# Substitutions in a minibinder against methylated-DNA–protein-cysteine methyltransferase

The target is a bacterial methylated-DNA–protein-cysteine methyltransferase.

Target sequence: MSQKTIYRHALSFGGRTWTLWGGADGLCRLSFQHDTEQTAKVWLDRYAPGSGVTDDKRPFEEWGAIRLLEDYFAGRRPDFRELPLDLRGTAFQREVWTALGDIPYGEVITYGELAGRIGRPGAMRAVGAANGRNPLPVFLPCHRVIGANGTLTGYAGGLRLKQELLELEGIAHVAAAGHERFAF

Starting binder sequence: SKEYEKILSALLSAMDKVFAKHGELDKDKPEEYLNEIFNAAGIKDEVLRNMIKKETEALIKYDDAPLSEIIIEVAIDGTADYVSLKEFKEEKNQ

Modelled complex:
Amino acid sequence: MSQKTIYRHALSFGGRTWTLWGGADGLCRLSFQHDTEQTAKVWLDRYAPGSGVTDDKRPFEEWGAIRLLEDYFAGRRPDFRELPLDLRGTAFQREVWTALGDIPYGEVITYGELAGRIGRPGAMRAVGAANGRNPLPVFLPCHRVIGANGTLTGYAGGLRLKQELLELEGIAHVAAAGHERFAF
Amino acid sequence: SKEYEKILSALLSAMDKVFAKHGELDKDKPEEYLNEIFNAAGIKDEVLRNMIKKETEALIKYDDAPLSEIIIEVAIDGTADYVSLKEFKEEKNQ
Repeated sequence: MSQKTIYRHALSFGGRTWTLWGGADGLCRLSFQHDTEQTAKVWLDRYAPGSGVTDDKRPFEEWGAIRLLEDYFAGRRPDFRELPLDLRGTAFQREVWTALGDIPYGEVITYGELAGRIGRPGAMRAVGAANGRNPLPVFLPCHRVIGANGTLTGYAGGLRLKQELLELEGIAHVAAAGHERFAF
Repeated sequence: SKEYEKILSALLSAMDKVFAKHGELDKDKPEEYLNEIFNAAGIKDEVLRNMIKKETEALIKYDDAPLSEIIIEVAIDGTADYVSLKEFKEEKNQ
């Protein structure tokens, strides 16, 4: 039986520890803060069953992922679209996540606009849910999707992180949105 | 955070029991399974319960994954969002 390897590497940017996860074909996951042993096990059991986990930064260096993250947190505008991605999710999820990659640095769109871009204008709440399950925040810019009134709404890395990423990109004054993600 | 891990652990444990009891879940009846999960997990907070319910129901319409897989992912991300939102609001009130 061929055993597939999942590579893992922890690194620090923006005052936070991030964990890169990758397979043979590219980046699978970028996790932080709420990435407990329990959540990692759930993800591995579902998306990488039978895989061994190896701490090794070399694939991430070879793909350029580490340098591009350094550039991003230094305030530069790297292009993440050339990074090899190994997106593990349903067809609907991958449709949403792929569309995130087309949102330019320093720009935001609404959840309704994202739904329209994937040809599913009635799917705003489902799109929001898939956006929150984005396995590769920063690389696929789910933080650039906001509520219709210009407010912050749910984000896998937390609302504080979302605000910080938007501010890094020059997008200020996005107000907190209490339960607005849940009022779709 | 300790709150996140506590809530998520309770939900995952409850989900294991409910999924084992029912086997493959009927996508036409998501609320009954979710209520059973919340009751088994001791989750009474209506904000968290409604968030998970509404996102699950929305995803069923568009996502072909089994209902149990949808619930697991919504519970993980929804708990993270709930805790993050609660912490964010508490900081803004200072």

All structures and binding effects described here are computed rather than measured.

## 1. Phe88→Met

The first candidate carries Phe88→Met in the binder's fourth helix, a substitution predicted to be neutral. Phe88 rests against the target's Leu159, Arg160 and Ala176, whereas methionine keeps only Leu159. Elsewhere, binder Tyr82, Leu85 and Lys86 pick up target Phe184, and binder Asp81 loses its salt bridge to target Arg181. These gains and losses may offset each other. The starting sequence remains the working design.

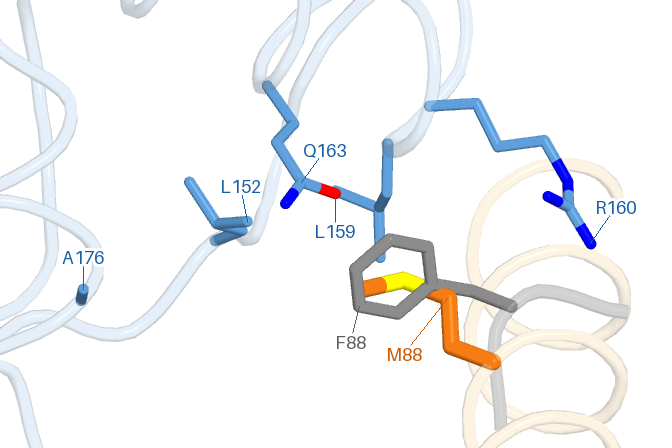
Phe88→Met beside target Leu159, Arg160 and Ala176, with the old side chain in gray, the new one in orange and target residues in blue. Only one of the repeated predictions is pictured each time, with dashes for its possible hydrogen bonds; only those that persist from model to model count as bonds in the text.

## 2. Glu73→Met

Glu73→Met, also in helix 4, is predicted to be harmful. The glutamate forms salt bridges with target Arg46 and Arg133 and a hydrogen bond with target Tyr47. With methionine, the binder cannot be placed reliably on the target, so there are no new contacts to compare. A likely cause is that an uncharged side chain cannot pair with the arginines. Glu73 stays.

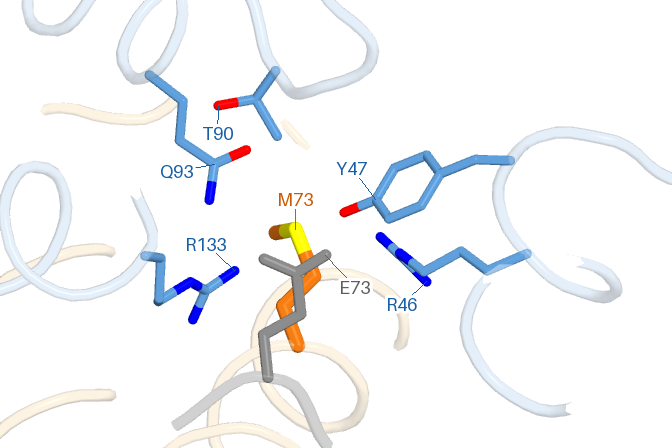
Glu73→Met near target Arg46, Tyr47 and Arg133.

## 3. Asp77→Thr

One turn along helix 4, Asp77→Thr is predicted to be beneficial. Both side chains lie against target Arg133, so the contacts do not explain the gain. The aspartate makes no salt bridge there, and one possibility is that uncharged threonine is easier to shield from water. Thr77 enters the working design.

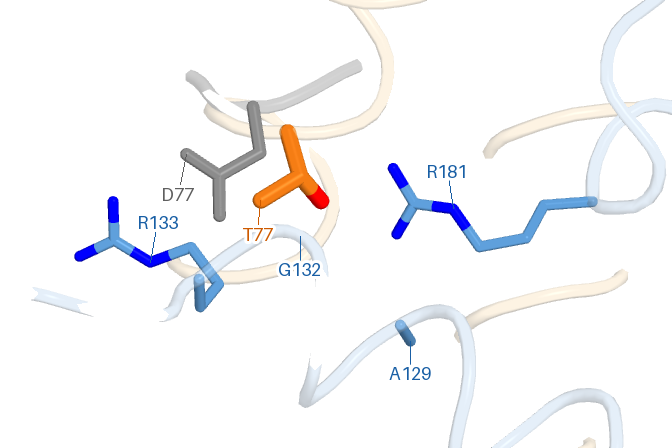
Asp77→Thr with target Ala129, Gly132, Arg133 and Arg181.

## 4. Glu55→Asp

In the binder's third helix, Glu55→Asp is predicted to be very helpful. In the working design, Glu55 simply leans on target Ala129 and Arg181. Aspartate keeps the Ala129 contact and forms salt bridges with target Arg125 and Arg181, while binder Leu85 gains contact with target Leu159. The charge is unchanged, so the benefit probably comes from geometry: a side chain shorter by one methylene seems to place its polar end better among the arginines. Asp55 is carried forward with Thr77.

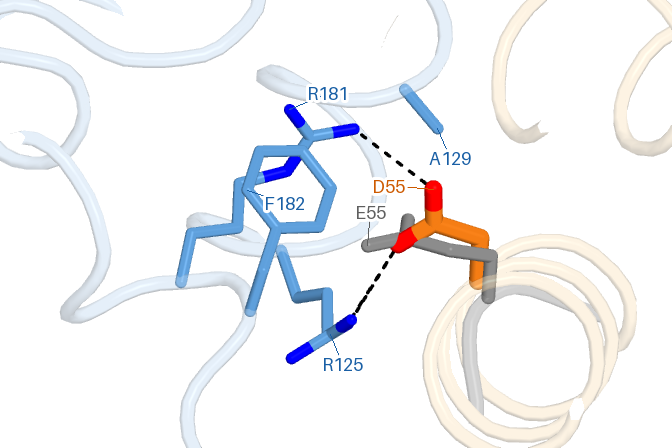
Glu55→Asp among target Arg125, Ala129 and Arg181.

## 5. Glu73→Asp

The same shortening in helix 4, Glu73→Asp, is predicted to be beneficial. Aspartate preserves the salt bridges to target Arg46 and Arg133, and its hydrogen bond goes to target Gln93 instead of Tyr47.

Other contacts shift as well. Binder Glu5 and Ser9 gain backbone hydrogen bonds with target Gln38, and binder Asp55 settles against target Arg181. Binder Tyr4 leaves target Thr39, and binder Glu69 loses its polar links to target Arg46. Taken with the methionine candidate, this suggests that position 73 needs an acid and that the shorter one fits better. Asp73 joins the working design.

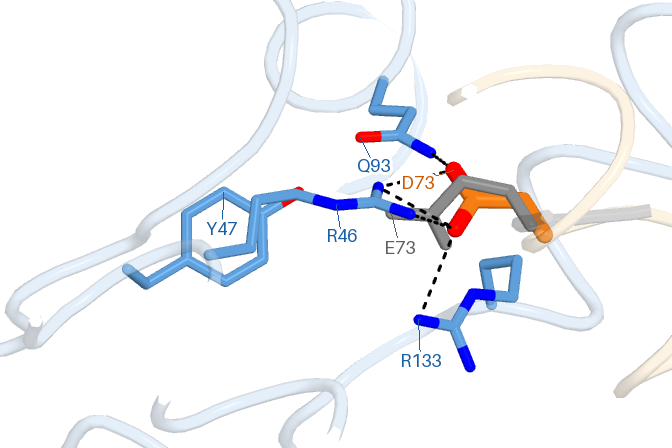
Glu73→Asp with target Arg46, Tyr47, Gln93 and Arg133.

## 6. Ala80→Phe

Ala80→Phe, in helix 4, is predicted to be neutral. Alanine only grazes target Ala156, while the phenyl ring spreads across target His34, Ala156, Gly157 and Gly158. Binder Asp55 loses its packing against target Arg181 but keeps the salt bridge. There appears to be room for a ring here, yet covering more surface brings no predicted gain. The working design keeps Ala80.

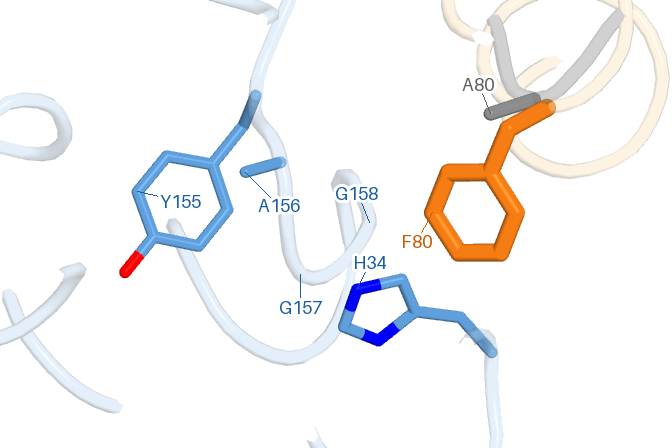
Ala80→Phe beside target His34 and the stretch from Tyr155 to Gly158.

## 7. Val47→Lys

Placing a charge in helix 3 with Val47→Lys is predicted to be harmless. Valine touches target Phe182, whereas lysine finds no lasting partner on the target. Binder Asp55 and Ile76 also lose their packing against target Arg181 and Arg133, respectively. The valine's hydrophobic contact therefore seems dispensable, but lysine offers no advantage and is not retained.

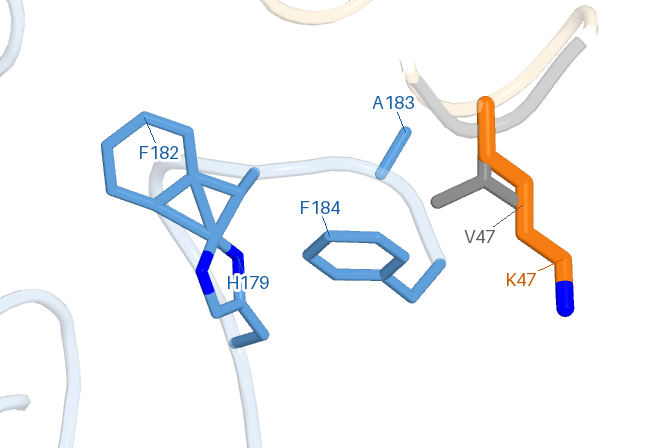
Val47→Lys near target His179, Phe182 and Phe184.

## 8. Leu8→Phe

In the binder's first helix, Leu8→Phe is predicted to be neutral. Leucine meets target Gln38, and the larger ring also reaches target Thr39 and Val42. The backbone hydrogen bonds from binder Glu5 and Ser9 to Gln38 disappear, although Ser9 forms a different hydrogen bond to that residue. Binder Asp55 also packs less closely with target Arg181. The ring seems to trade one set of contacts for another, and Leu8 stays.

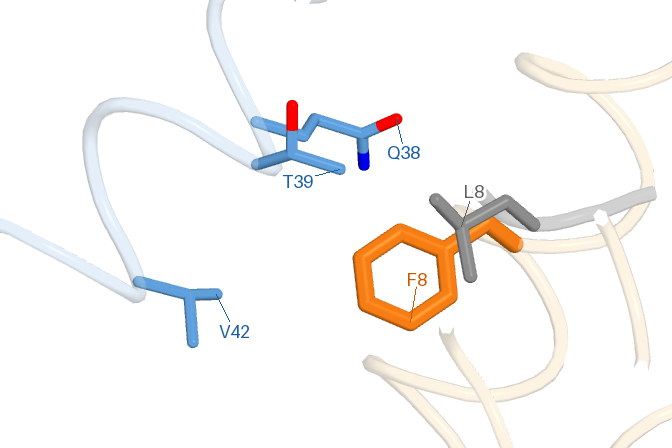
Leu8→Phe with target Gln38, Thr39 and Val42.

## 9. Glu5→Asn

The helix 1 substitution Glu5→Asn is predicted to be harmless. Glu5 makes a backbone hydrogen bond with target Gln38, while asparagine only brushes target Thr36 and Gln38. Binder Leu12 gains contact with Gln38 at the same time. The glutamate's charge probably contributes little at this position. The working design is unchanged.

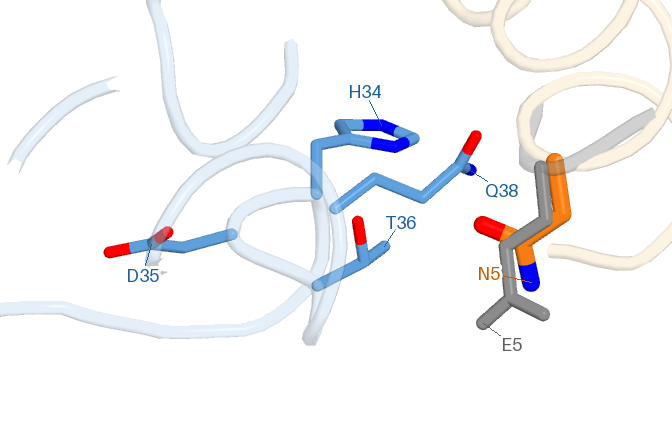
Glu5→Asn near target His34, Asp35, Thr36 and Gln38.

## 10. Ala58→Phe

Ala58→Phe, in helix 3, is predicted to be deleterious. The alanine's methyl group nestles against target Arg125 and Ala126, but phenylalanine retains only Arg125. Binder Asp55, a turn away, loses contact with target Ala129, although binder Leu12 gains target Gln38. The ring is plausibly too bulky for a place where binder and target helices approach closely. Ala58 is kept.

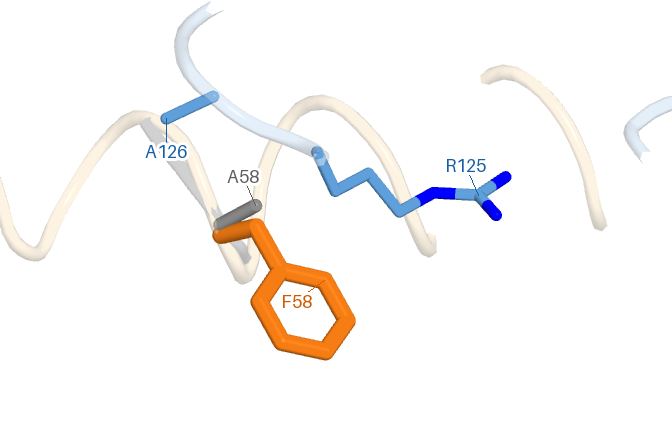
Ala58→Phe beside target Arg125 and Ala126.

## 11. Ser84→Asn

Ser84→Asn, in helix 4, is predicted to be neutral. Serine sits against target Gly158 and hydrogen-bonds to the backbone of target Leu159. Asparagine keeps Gly158 but bonds instead to target His34 and the backbone of Tyr155 and Ala156. Binder Tyr4 regains target Thr39, while binder Met51 and Asp55 lose packing against target Phe182 and Arg181, respectively. Either small polar residue apparently suits this target loop, and the working design retains Ser84.

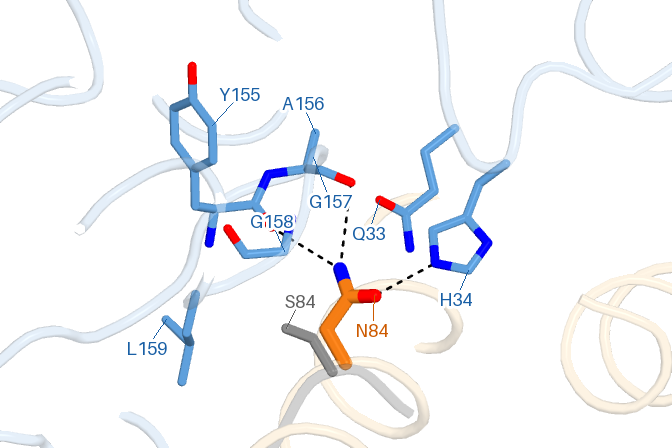
Ser84→Asn with target His34, Tyr155, Ala156, Gly158 and Leu159.

## 12. Asn50→Ile

The hydrophobic substitution Asn50→Ile, in helix 3, is predicted to be harmless. Asparagine lies at the fringe of target Phe182, whereas isoleucine rests on target Phe184. Meanwhile, binder Glu5 loses its backbone hydrogen bond with target Gln38, and binder Ile76 parts from target Arg133. The new nonpolar contact may merely balance these losses. Asn50 stays.

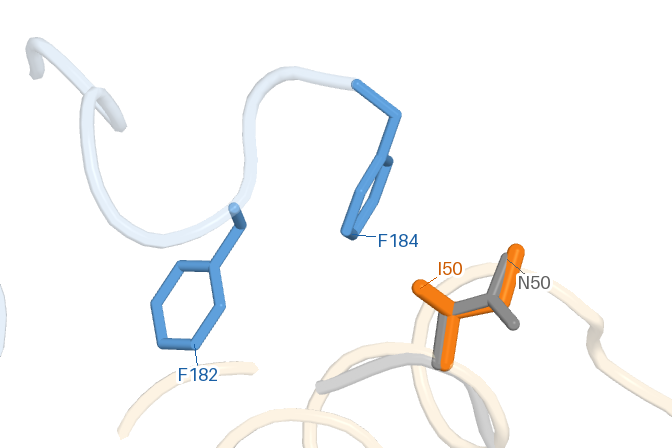
Asn50→Ile near target Phe182 and Phe184.

## 13. Asp55→Pro

Asp55→Pro, within helix 3, is predicted to be severely harmful. Aspartate pairs with target Arg125 and Arg181 and touches target Ala129, whereas the proline candidate yields no trustworthy bound arrangement. Proline has no polar side-chain group to offer the arginines, and it lacks the backbone amide hydrogen that helps hold a helix together. Either defect could contribute, and this candidate cannot separate them. Asp55 remains.

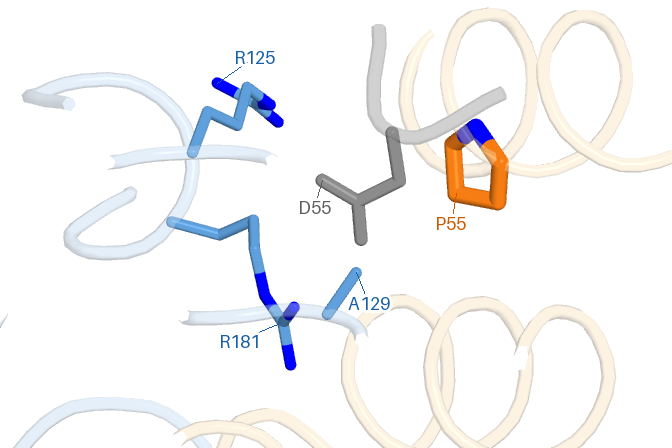
Asp55→Pro, with the variant overlaid on the working design's pose, beside target Arg125, Ala129 and Arg181.

## 14. Asp55→Asn

At the same position, Asp55→Asn is predicted to be neutral. Asparagine gives up the salt bridges but hydrogen-bonds to target Arg125 and still touches target Ala129. This refines the reading of candidate 4. Because an uncharged amide does about as well as aspartate, while the longer glutamate does much worse, a short side chain with a polar link to Arg125 probably matters more than charge. The working design keeps Asp55.

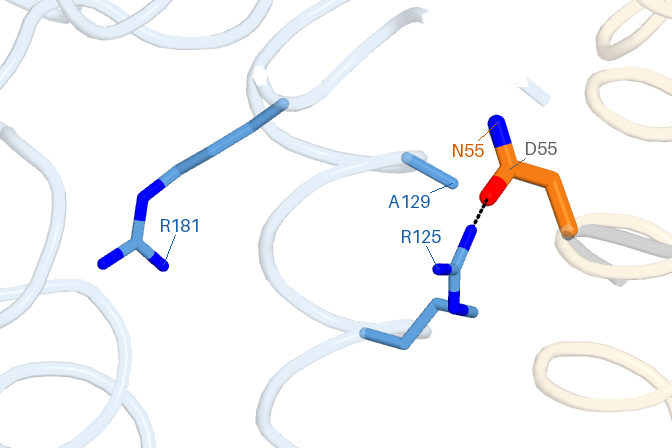
Asp55→Asn among target Arg125, Ala129 and Arg181.

## 15. Leu59→Met

Further along helix 3, Leu59→Met is predicted to be harmless. Both residues fit against target Phe92, Ala126 and Ala129, although binder Asp55 loses its packing with target Arg181 in this candidate. The nonpolar patch seems to accept either a branched or an unbranched side chain of similar size. Leu59 is retained.

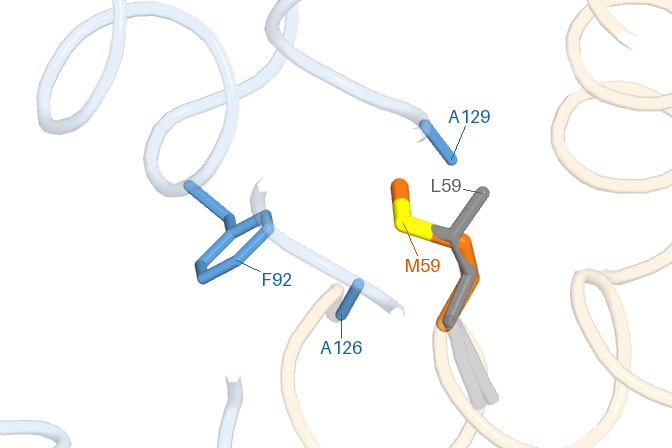
Leu59→Met with target Phe92, Ala126 and Ala129.

## 16. Glu91→Asp

Near the end of helix 4, Glu91→Asp is predicted to be neutral. Either acid forms a salt bridge with target Arg160. Elsewhere, binder Leu12 gains target Gln38 and binder Asp55 loses packing with target Arg181. Length seems less important here than at positions 55 and 73, perhaps because a pair at the edge of the interface has room to adjust. Glu91 stays.

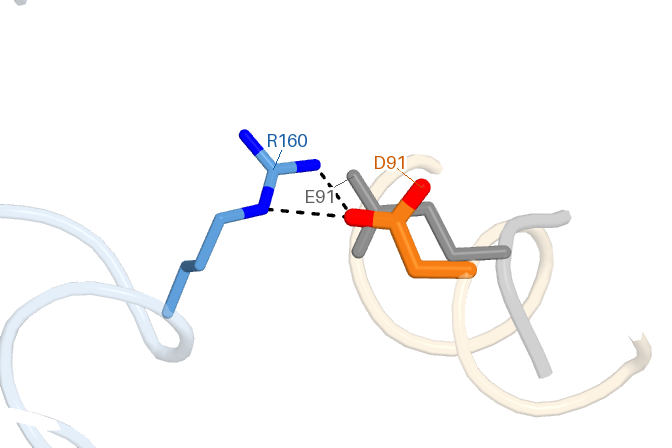
Glu91→Asp beside target Arg160.

## The final design

The best design overall combines Asp77→Thr, Glu55→Asp and Glu73→Asp. It is predicted to bind far better than the starting sequence, and its interface is modelled with confidence.

Final binder sequence: SKEYEKILSALLSAMDKVFAKHGELDKDKPEEYLNEIFNAAGIKDEVLRNMIKKDTEALIKYDDAPLSEIIIDVAITGTADYVSLKEFKEEKNQ

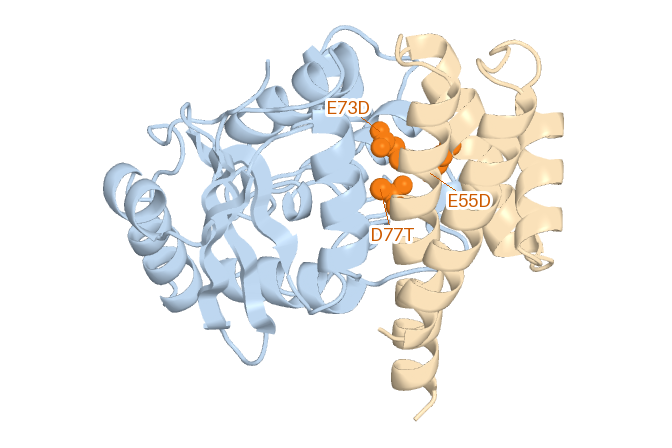
The whole final complex, with the target in pale blue, the binder in pale orange and the side chains that differ from the start as orange spheres.

## What this target wants from a binder

The predictions favor short polar side chains facing the target's arginines from helices 3 and 4. At binder position 73 they favor an acid, preferably aspartate, to pair with target Arg46 and Arg133. At position 55, aspartate or asparagine suits target Arg125. At position 77, threonine does better than aspartate, even beside an arginine.

Close by, they favor a small residue at binder position 58, against target Arg125 and Ala126, and accept leucine or methionine at 59, against target Phe92. Binder Tyr62, Asp63 and Asp81 add modelled contacts with target Phe92, Thr90 and Arg181, respectively, though their importance is untested. Binder positions 5, 8, 47, 50, 80, 84, 88 and 91 each tolerate the substitution tried, with no predicted benefit even where it covers more of the target.

The predictions argue against a nonpolar replacement for the acid at 73, a bulky ring at 58, and proline or the longer glutamate at 55.